# Edits to a minibinder against an Actinomadura PKD domain-containing protein

The starting design was a 93-residue minibinder that laid its sheet across a helix of the target, a PKD domain-containing protein from Actinomadura. All structures and binding outcomes here were computed, not measured.

Target: MFVTPPPKTPTADVVAMAWASFELPAPSPHTNPSGRSWVALPTYLWVDPSGWRPLRARAAVDGQTVTMTGTPRRVEWSLGDGAVGCDGPGTPYRPGGPPSNCSYAYRRSGSYTVTATAYYSVSWTCEGACDARGGTYGTFPVSASTSLTVQEIQTRTTG

Starting design: MKKVRYKVYYMAKEDNFLKLVKKEIIELDEDIDPFDLLSDKSSEKRKLEVDGKTIYVARAVDEDKDKYIFIERIDSDDGDITIDRYLGPPIKQ

Structure prediction before any mutation:
Amino acid sequence: MFVTPPPKTPTADVVAMAWASFELPAPSPHTNPSGRSWVALPTYLWVDPSGWRPLRARAAVDGQTVTMTGTPRRVEWSLGDGAVGCDGPGTPYRPGGPPSNCSYAYRRSGSYTVTATAYYSVSWTCEGACDARGGTYGTFPVSASTSLTVQEIQTRTTG
Amino acid sequence: MKKVRYKVYYMAKEDNFLKLVKKEIIELDEDIDPFDLLSDKSSEKRKLEVDGKTIYVARAVDEDKDKYIFIERIDSDDGDITIDRYLGPPIKQ
């Protein structure tokens, strides 16, 4: 006589468990010049490149192993004066270094909150006794902010 | 007293790998909150939406161990779980 085995955990539940344990880091936004910029001067926008890599988490339940991958795709910048979308982490400024691939020139002076929103594409695969072998889980934003004061360019000292 | 059944998964995370320690189905009187019974008061708690169902998650970090309890009510009367709710990554980092 065979005892009916208990139903296996649905793959979707194992995926949700992997998701629940999956931490997508907030970006570390930077500008150059740092903390201050000037009207019409291109301000470099970048996030720490050390976190710009695929991230993985796994969950194993009932002979199913789900691997979830989060891949950073782009950063949307909210700048107070406008917005810029960049397809990568930007280029950290260095003297003599390459020109920026992600920048913005402010049109108005002011004190601004600069918010970087990194978008991660999340997908999963499953090995073992799975109901499905993989899928797209979604695209998810994570944000962090910094401050920037924008001034008018001074061409002469007033006396 | 009406009884409610729950699926409960006890998981341990090490090196970004969440492994099952134990699972069970429990039956409780409907006025008993399984979170209060099964998780430490200091645990981080949140909800997941899976195929129209709610899974409750309690996470506790104990020295170098990271433990999760997942609880799903099988006979929930909560109604529809909408897709327009935010289902993003864990809030705590």

The binder's second strand paired with the target's backbone at R58 and A60. Binder Y9, M11, L18 and F70 gathered around target M17, while binder K23 and R59 formed salt bridges with target D62 and E23. Each step was compared with the baseline, the best design up to that point.

## Step 1: R46H

The edit was R to H at position 46. The arginine had rested against target A20 and hydrogen-bonded to its backbone. The variant's predicted bond with the target was weaker than the baseline's. Histidine made no lasting contact, probably because it was too short, and binder K13 lost its packing against target S21.

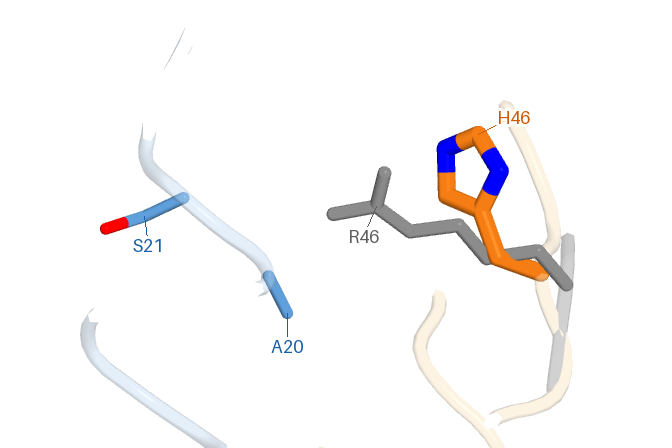
R46H near target A20 and S21, with the old side chain gray, the new one orange and target residues blue. Dashes in these pictures mark polar contacts in a single prediction; only those that persist from model to model count as bonds in the text.

## Step 2: M11F, K13H, R59M

The edits were M to F at position 11, K to H at 13 and R to M at 59. M11 had touched target M17 and V61, K13 had hydrogen-bonded to target S21, and R59 had paired with target E23. Together they greatly weakened the predicted association. No reliable pose emerged; the missing charge at 59 was one possible cause.

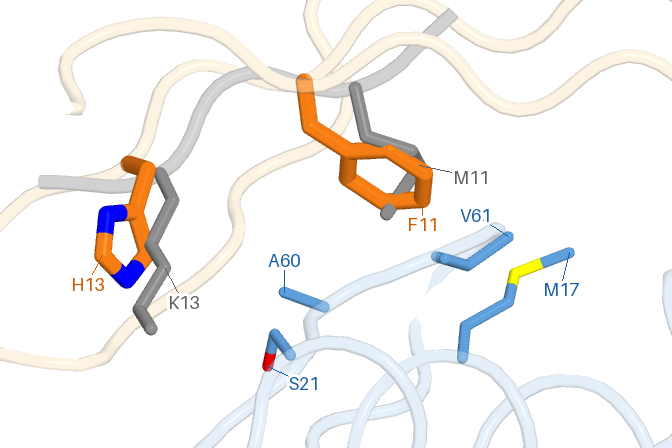
M11F and K13H with target M17, S21, A60 and V61.

## Step 3: K13Y, G88F, P89I

This step changed K to Y at position 13, G to F at 88 and P to I at 89. The old residues had contacted target S21, W19 and F140, respectively. The modelled interaction was weakened. The binder sat differently: Y13 hydrogen-bonded to target S21, I89 met target D13, and F88 found no stable partner. The loop may have needed glycine's flexibility or proline's constraint.

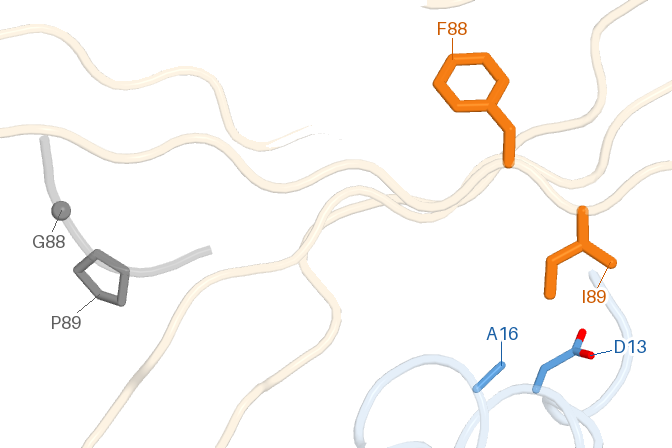
P89I and G88F near target D13 and A16, with the old binder laid onto the new pose.

## Step 4: A58I

The edit was A to I at position 58, a fourth-strand residue with no persistent target contact. The predicted outcome was an improvement, and the variant became the baseline. The pose shifted, but isoleucine made no persistent contact either, so the contacts did not explain the gain. Its branched side chain, well suited to strands, may have steadied the sheet.

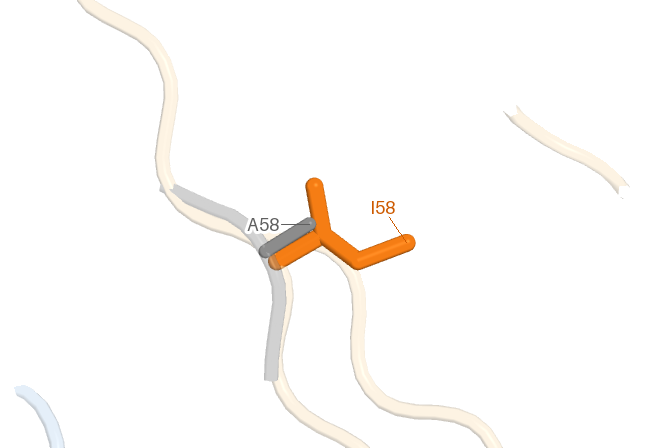
A58I, with no target residue close enough to draw.

## Step 5: R46I, I55N, F70L

The edits were R to I at position 46, I to N at 55 and F to L at 70. R46 had held target A20, I55 had lain against target D13, and F70 had covered target M17 and A20. The prediction was a severe impairment, with no dependable pose. Isoleucine could not supply arginine's hydrogen bond, and the other edits plausibly thinned the packing over the helix.

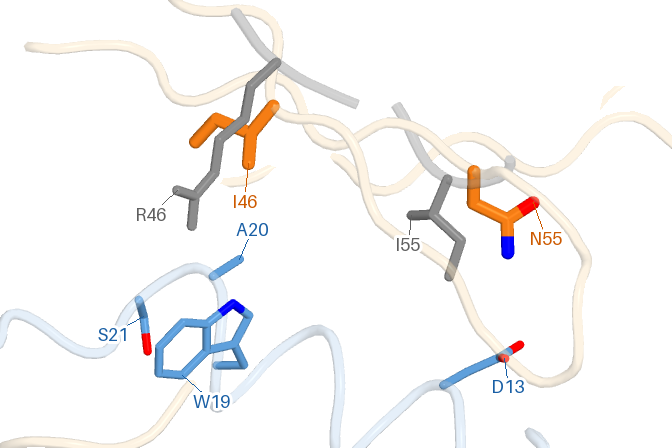
R46I and I55N with target D13, W19, A20 and S21, the variant laid onto the earlier pose.

## Step 6: Y9M, V50R, K53R

This step changed Y to M at position 9, V to R at 50 and K to R at 53. Y9 had hydrogen-bonded to target T9 and touched target M17 and V61. V50 had touched target A12, and K53 had paired with target D13. Computed binding was much weaker than in the baseline. In a shifted pose, R53 kept the salt bridge, but M9 lost target T9 and R50 lost target A12, either of which might have mattered.

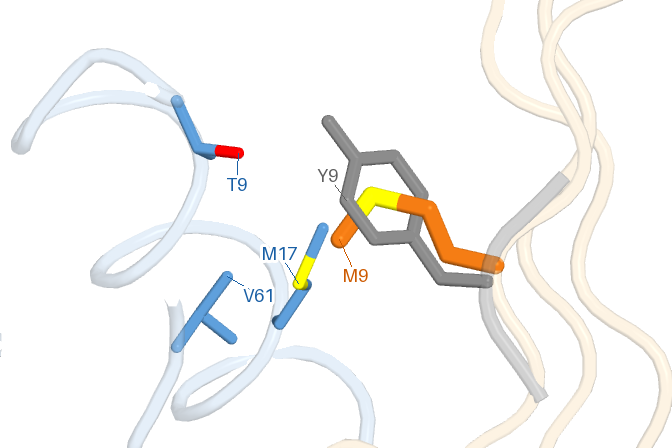
Y9M with target T9, M17 and V61.

## Step 7: P89D

The edit was P to D at position 89, which in this baseline had no regular target contact. It left the predicted association essentially unaltered and was not kept. Aspartate also found no partner, suggesting that this position contributed little in this pose.

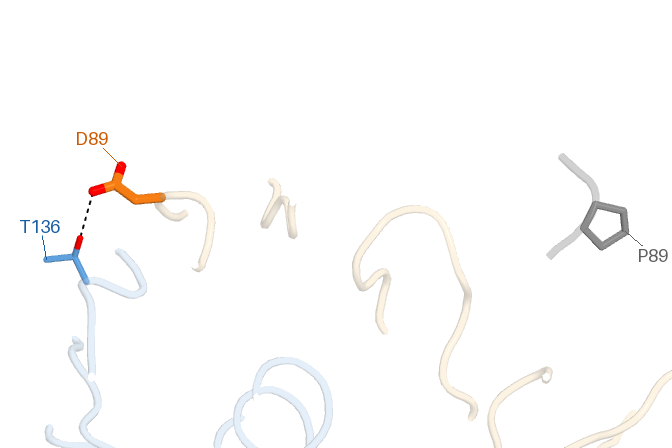
P89D near target T136, with the old binder laid onto the new pose.

## Step 8: F17M, K19L, L20F

The edits were F to M at position 17, K to L at 19 and L to F at 20. F17 had spread over target R58, A59, A60 and T65, while the other two had only grazed the target around A60. The modelled interaction was sharply weakened. The pose moved, binder M17 retained only target R58, and L19 and F20 added little. Losing the ring's broad cover of the target strand was a likely contributor.

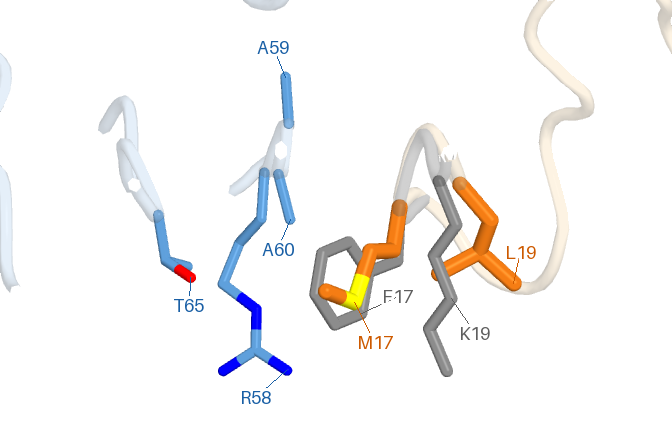
F17M and K19L with target R58, A59, A60 and T65.

## Step 9: K19Q, D51G, Y68L

This step changed K to Q at position 19, D to G at 51 and Y to L at 68. K19 and D51 had brushed target A60 and A12, respectively, and Y68 had leaned on target S21. The predicted outcome was a large loss, and the binder could not be placed with confidence. Tyrosine's packing was the most substantial contact at stake, though no edit was isolated.

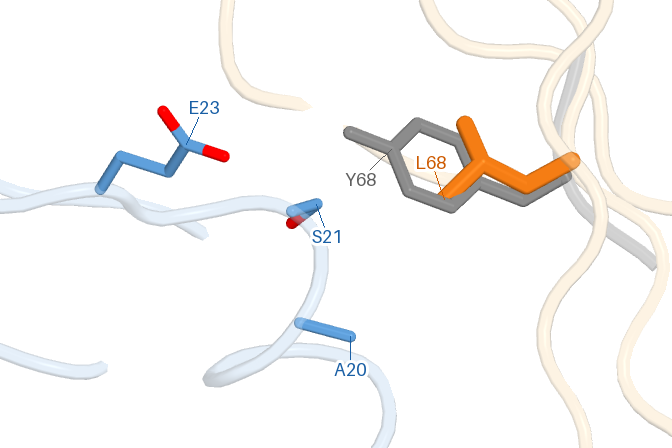
Y68L with target A20, S21 and E23.

## Step 10: K7R, Y9R, R46H

The edits were K to R at position 7, Y to R at 9 and R to H at 46. K7 had skimmed target P7 and T9, Y9 had engaged target T9, M17 and V61, and R46 had held target A20. A major impairment was predicted. The pose shifted and none of the new residues held a contact. The histidine had been unfavorable alone, and a charge at 9 probably suited the largely nonpolar patch poorly.

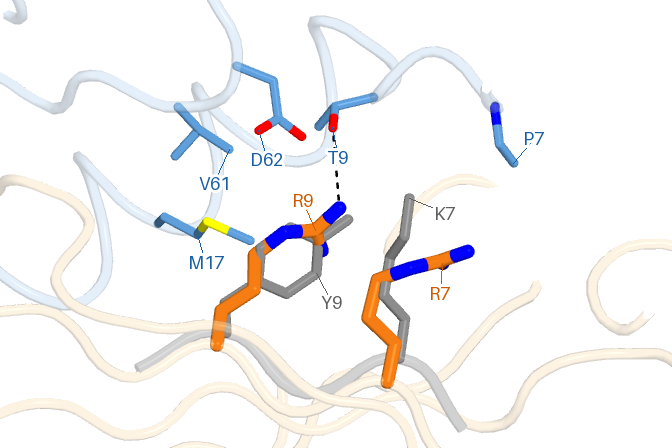
Y9R and K7R with target P7, T9, M17, V61 and D62.

## Step 11: Y9I, L18Y, D51M

This step changed Y to I at position 9, L to Y at 18 and D to M at 51. Y9 had bridged target T9, M17 and V61, and D51 had grazed target A12. L18 had nestled among target M17, S21 and A59 while pairing with the target's backbone. Predicted binding was far weaker than the baseline's, without a credible pose. Tyrosine may have crowded leucine's niche, and isoleucine offered no side-chain hydrogen bond.

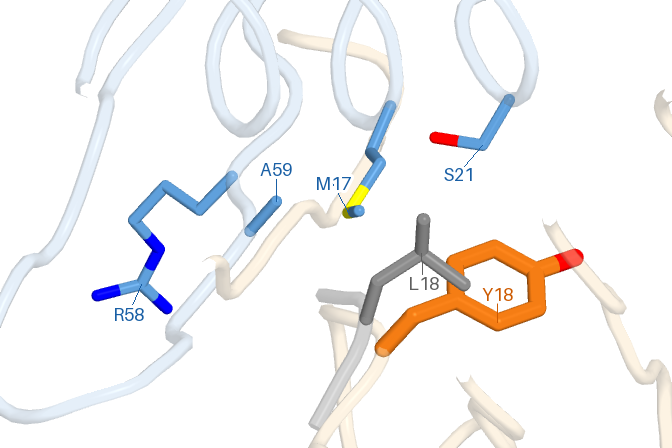
L18Y with target M17, S21, R58 and A59, the variant laid onto the earlier pose.

## Step 12: M11Q, L20F, E72M

The edits were M to Q at position 11, L to F at 20 and E to M at 72. M11 had touched target V61, L20 had lightly met target A60 to D62, and E72 had sat near the like-charged target D13. Relative to the baseline, they weakened the modelled association. In a shifted pose, Q11 touched target M17, F20 engaged target A60 and V61, and M72 touched target D13. Binder Y9 moved its hydrogen bond from target T9 to D13, and binder F17 and L48 lost some packing, which perhaps outweighed the gains.

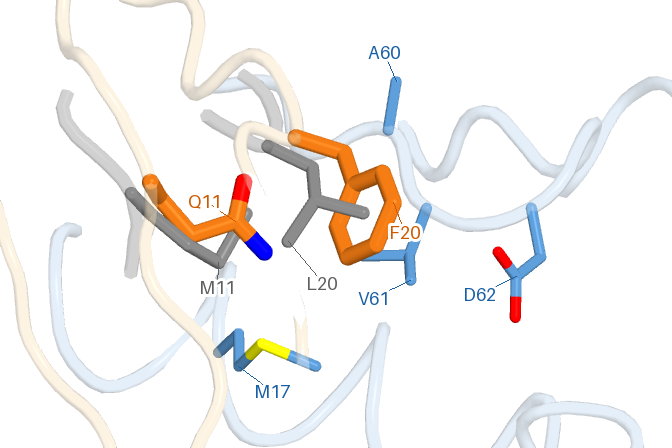
M11Q and L20F with target M17, A60, V61 and D62.

## Step 13: L18M, F70V, I83H

This step changed L to M at position 18, F to V at 70 and I to H at 83. L18 had contacted target M17, S21 and R58 to A60, F70 had covered target M17 and A20, and I83 had no fixed partner. The predicted interaction was greatly weakened. M18 kept leucine's contacts, but V70 and H83 held none, and binder Y9 and R46 lost contacts as the pose moved. Valine was probably too small to replace the ring.

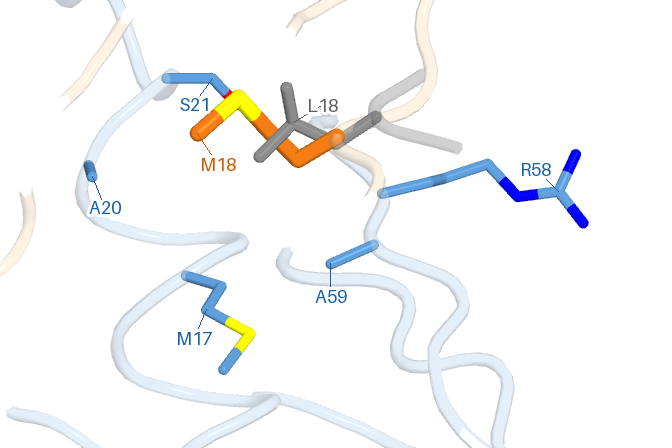
L18M with target M17, A20, S21, R58 and A59.

## Step 14: K7V, Y9W, E72K

The edits were K to V at position 7, Y to W at 9 and E to K at 72. K7 had skimmed target P7 and T9, Y9 had engaged target T9, M17 and V61, and E72 had faced target D13. The computed outcome was an improvement, and all three edits entered the baseline.

In a shifted pose, W9 kept the hydrogen bond to target T9 and the packing on T9 and M17, while V7 had no steady partner. K72 formed a salt bridge with target D13 as binder K53 lost its own, and binder K23 gained a hydrogen bond to the backbone of target P7. Turning repulsion into attraction plausibly helped, but no edit could be credited alone.

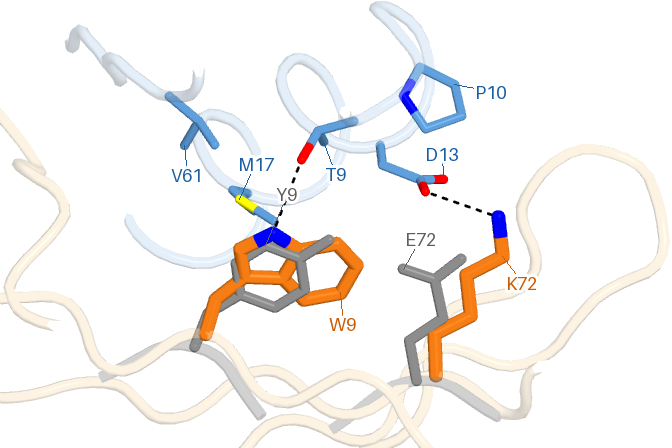
Y9W and E72K with target T9, P10, D13, M17 and V61.

## Step 15: K22D

The edit was K to D at position 22, which had no sustained target contact. The prediction was a wash, and the baseline stayed. Although the pose shifted, aspartate also went unpartnered, so charge here appeared to matter little.

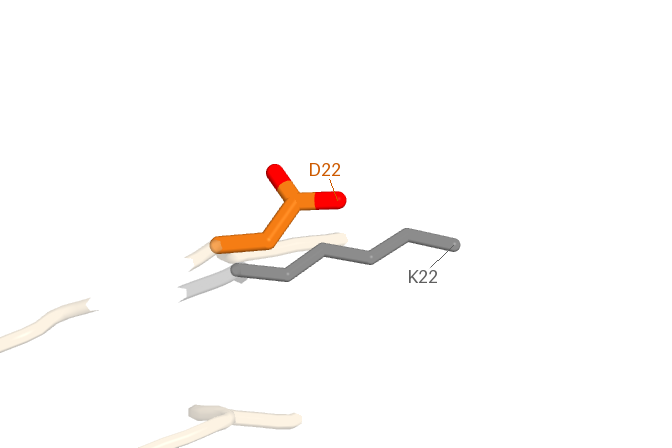
K22D, with no target residue close enough to draw.

## The final design

The best design came from step 14 and carried V7, W9, I58 and K72. It was predicted to bind far better than the start, with a confidently modelled interface.

Final sequence: MKKVRYVVWYMAKEDNFLKLVKKEIIELDEDIDPFDLLSDKSSEKRKLEVDGKTIYVIRAVDEDKDKYIFIKRIDSDDGDITIDRYLGPPIKQ

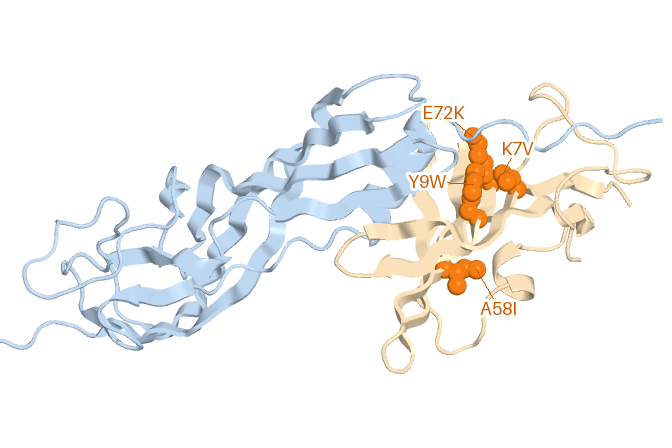
The final complex, with the target pale blue, the binder pale orange and side chains that differ from the start as orange spheres.

## What the predictions favored

The predictions favored a binder that paired with the target's strand through the backbones of N16 and L18 while covering the neighboring helix. Aromatic rings at binder positions 17 and 70 and a leucine at 18 supplied much of the packing. At 9, the favored designs had an aromatic residue able to hydrogen-bond to target T9.

Around that core, they favored arginine at 46 reaching the backbone of target A20, and positive residues at 23, 59 and 72 facing target D62, E23 and D13. Isoleucine at 58 helped without steady target contact, while 22 and 89 tolerated aspartate.

They argued against shortening R46, replacing the interface rings with nonaromatic residues, and probably leaving an acid beside target D13. Only the first of these rested on an isolated edit; the others were inferred from combinations.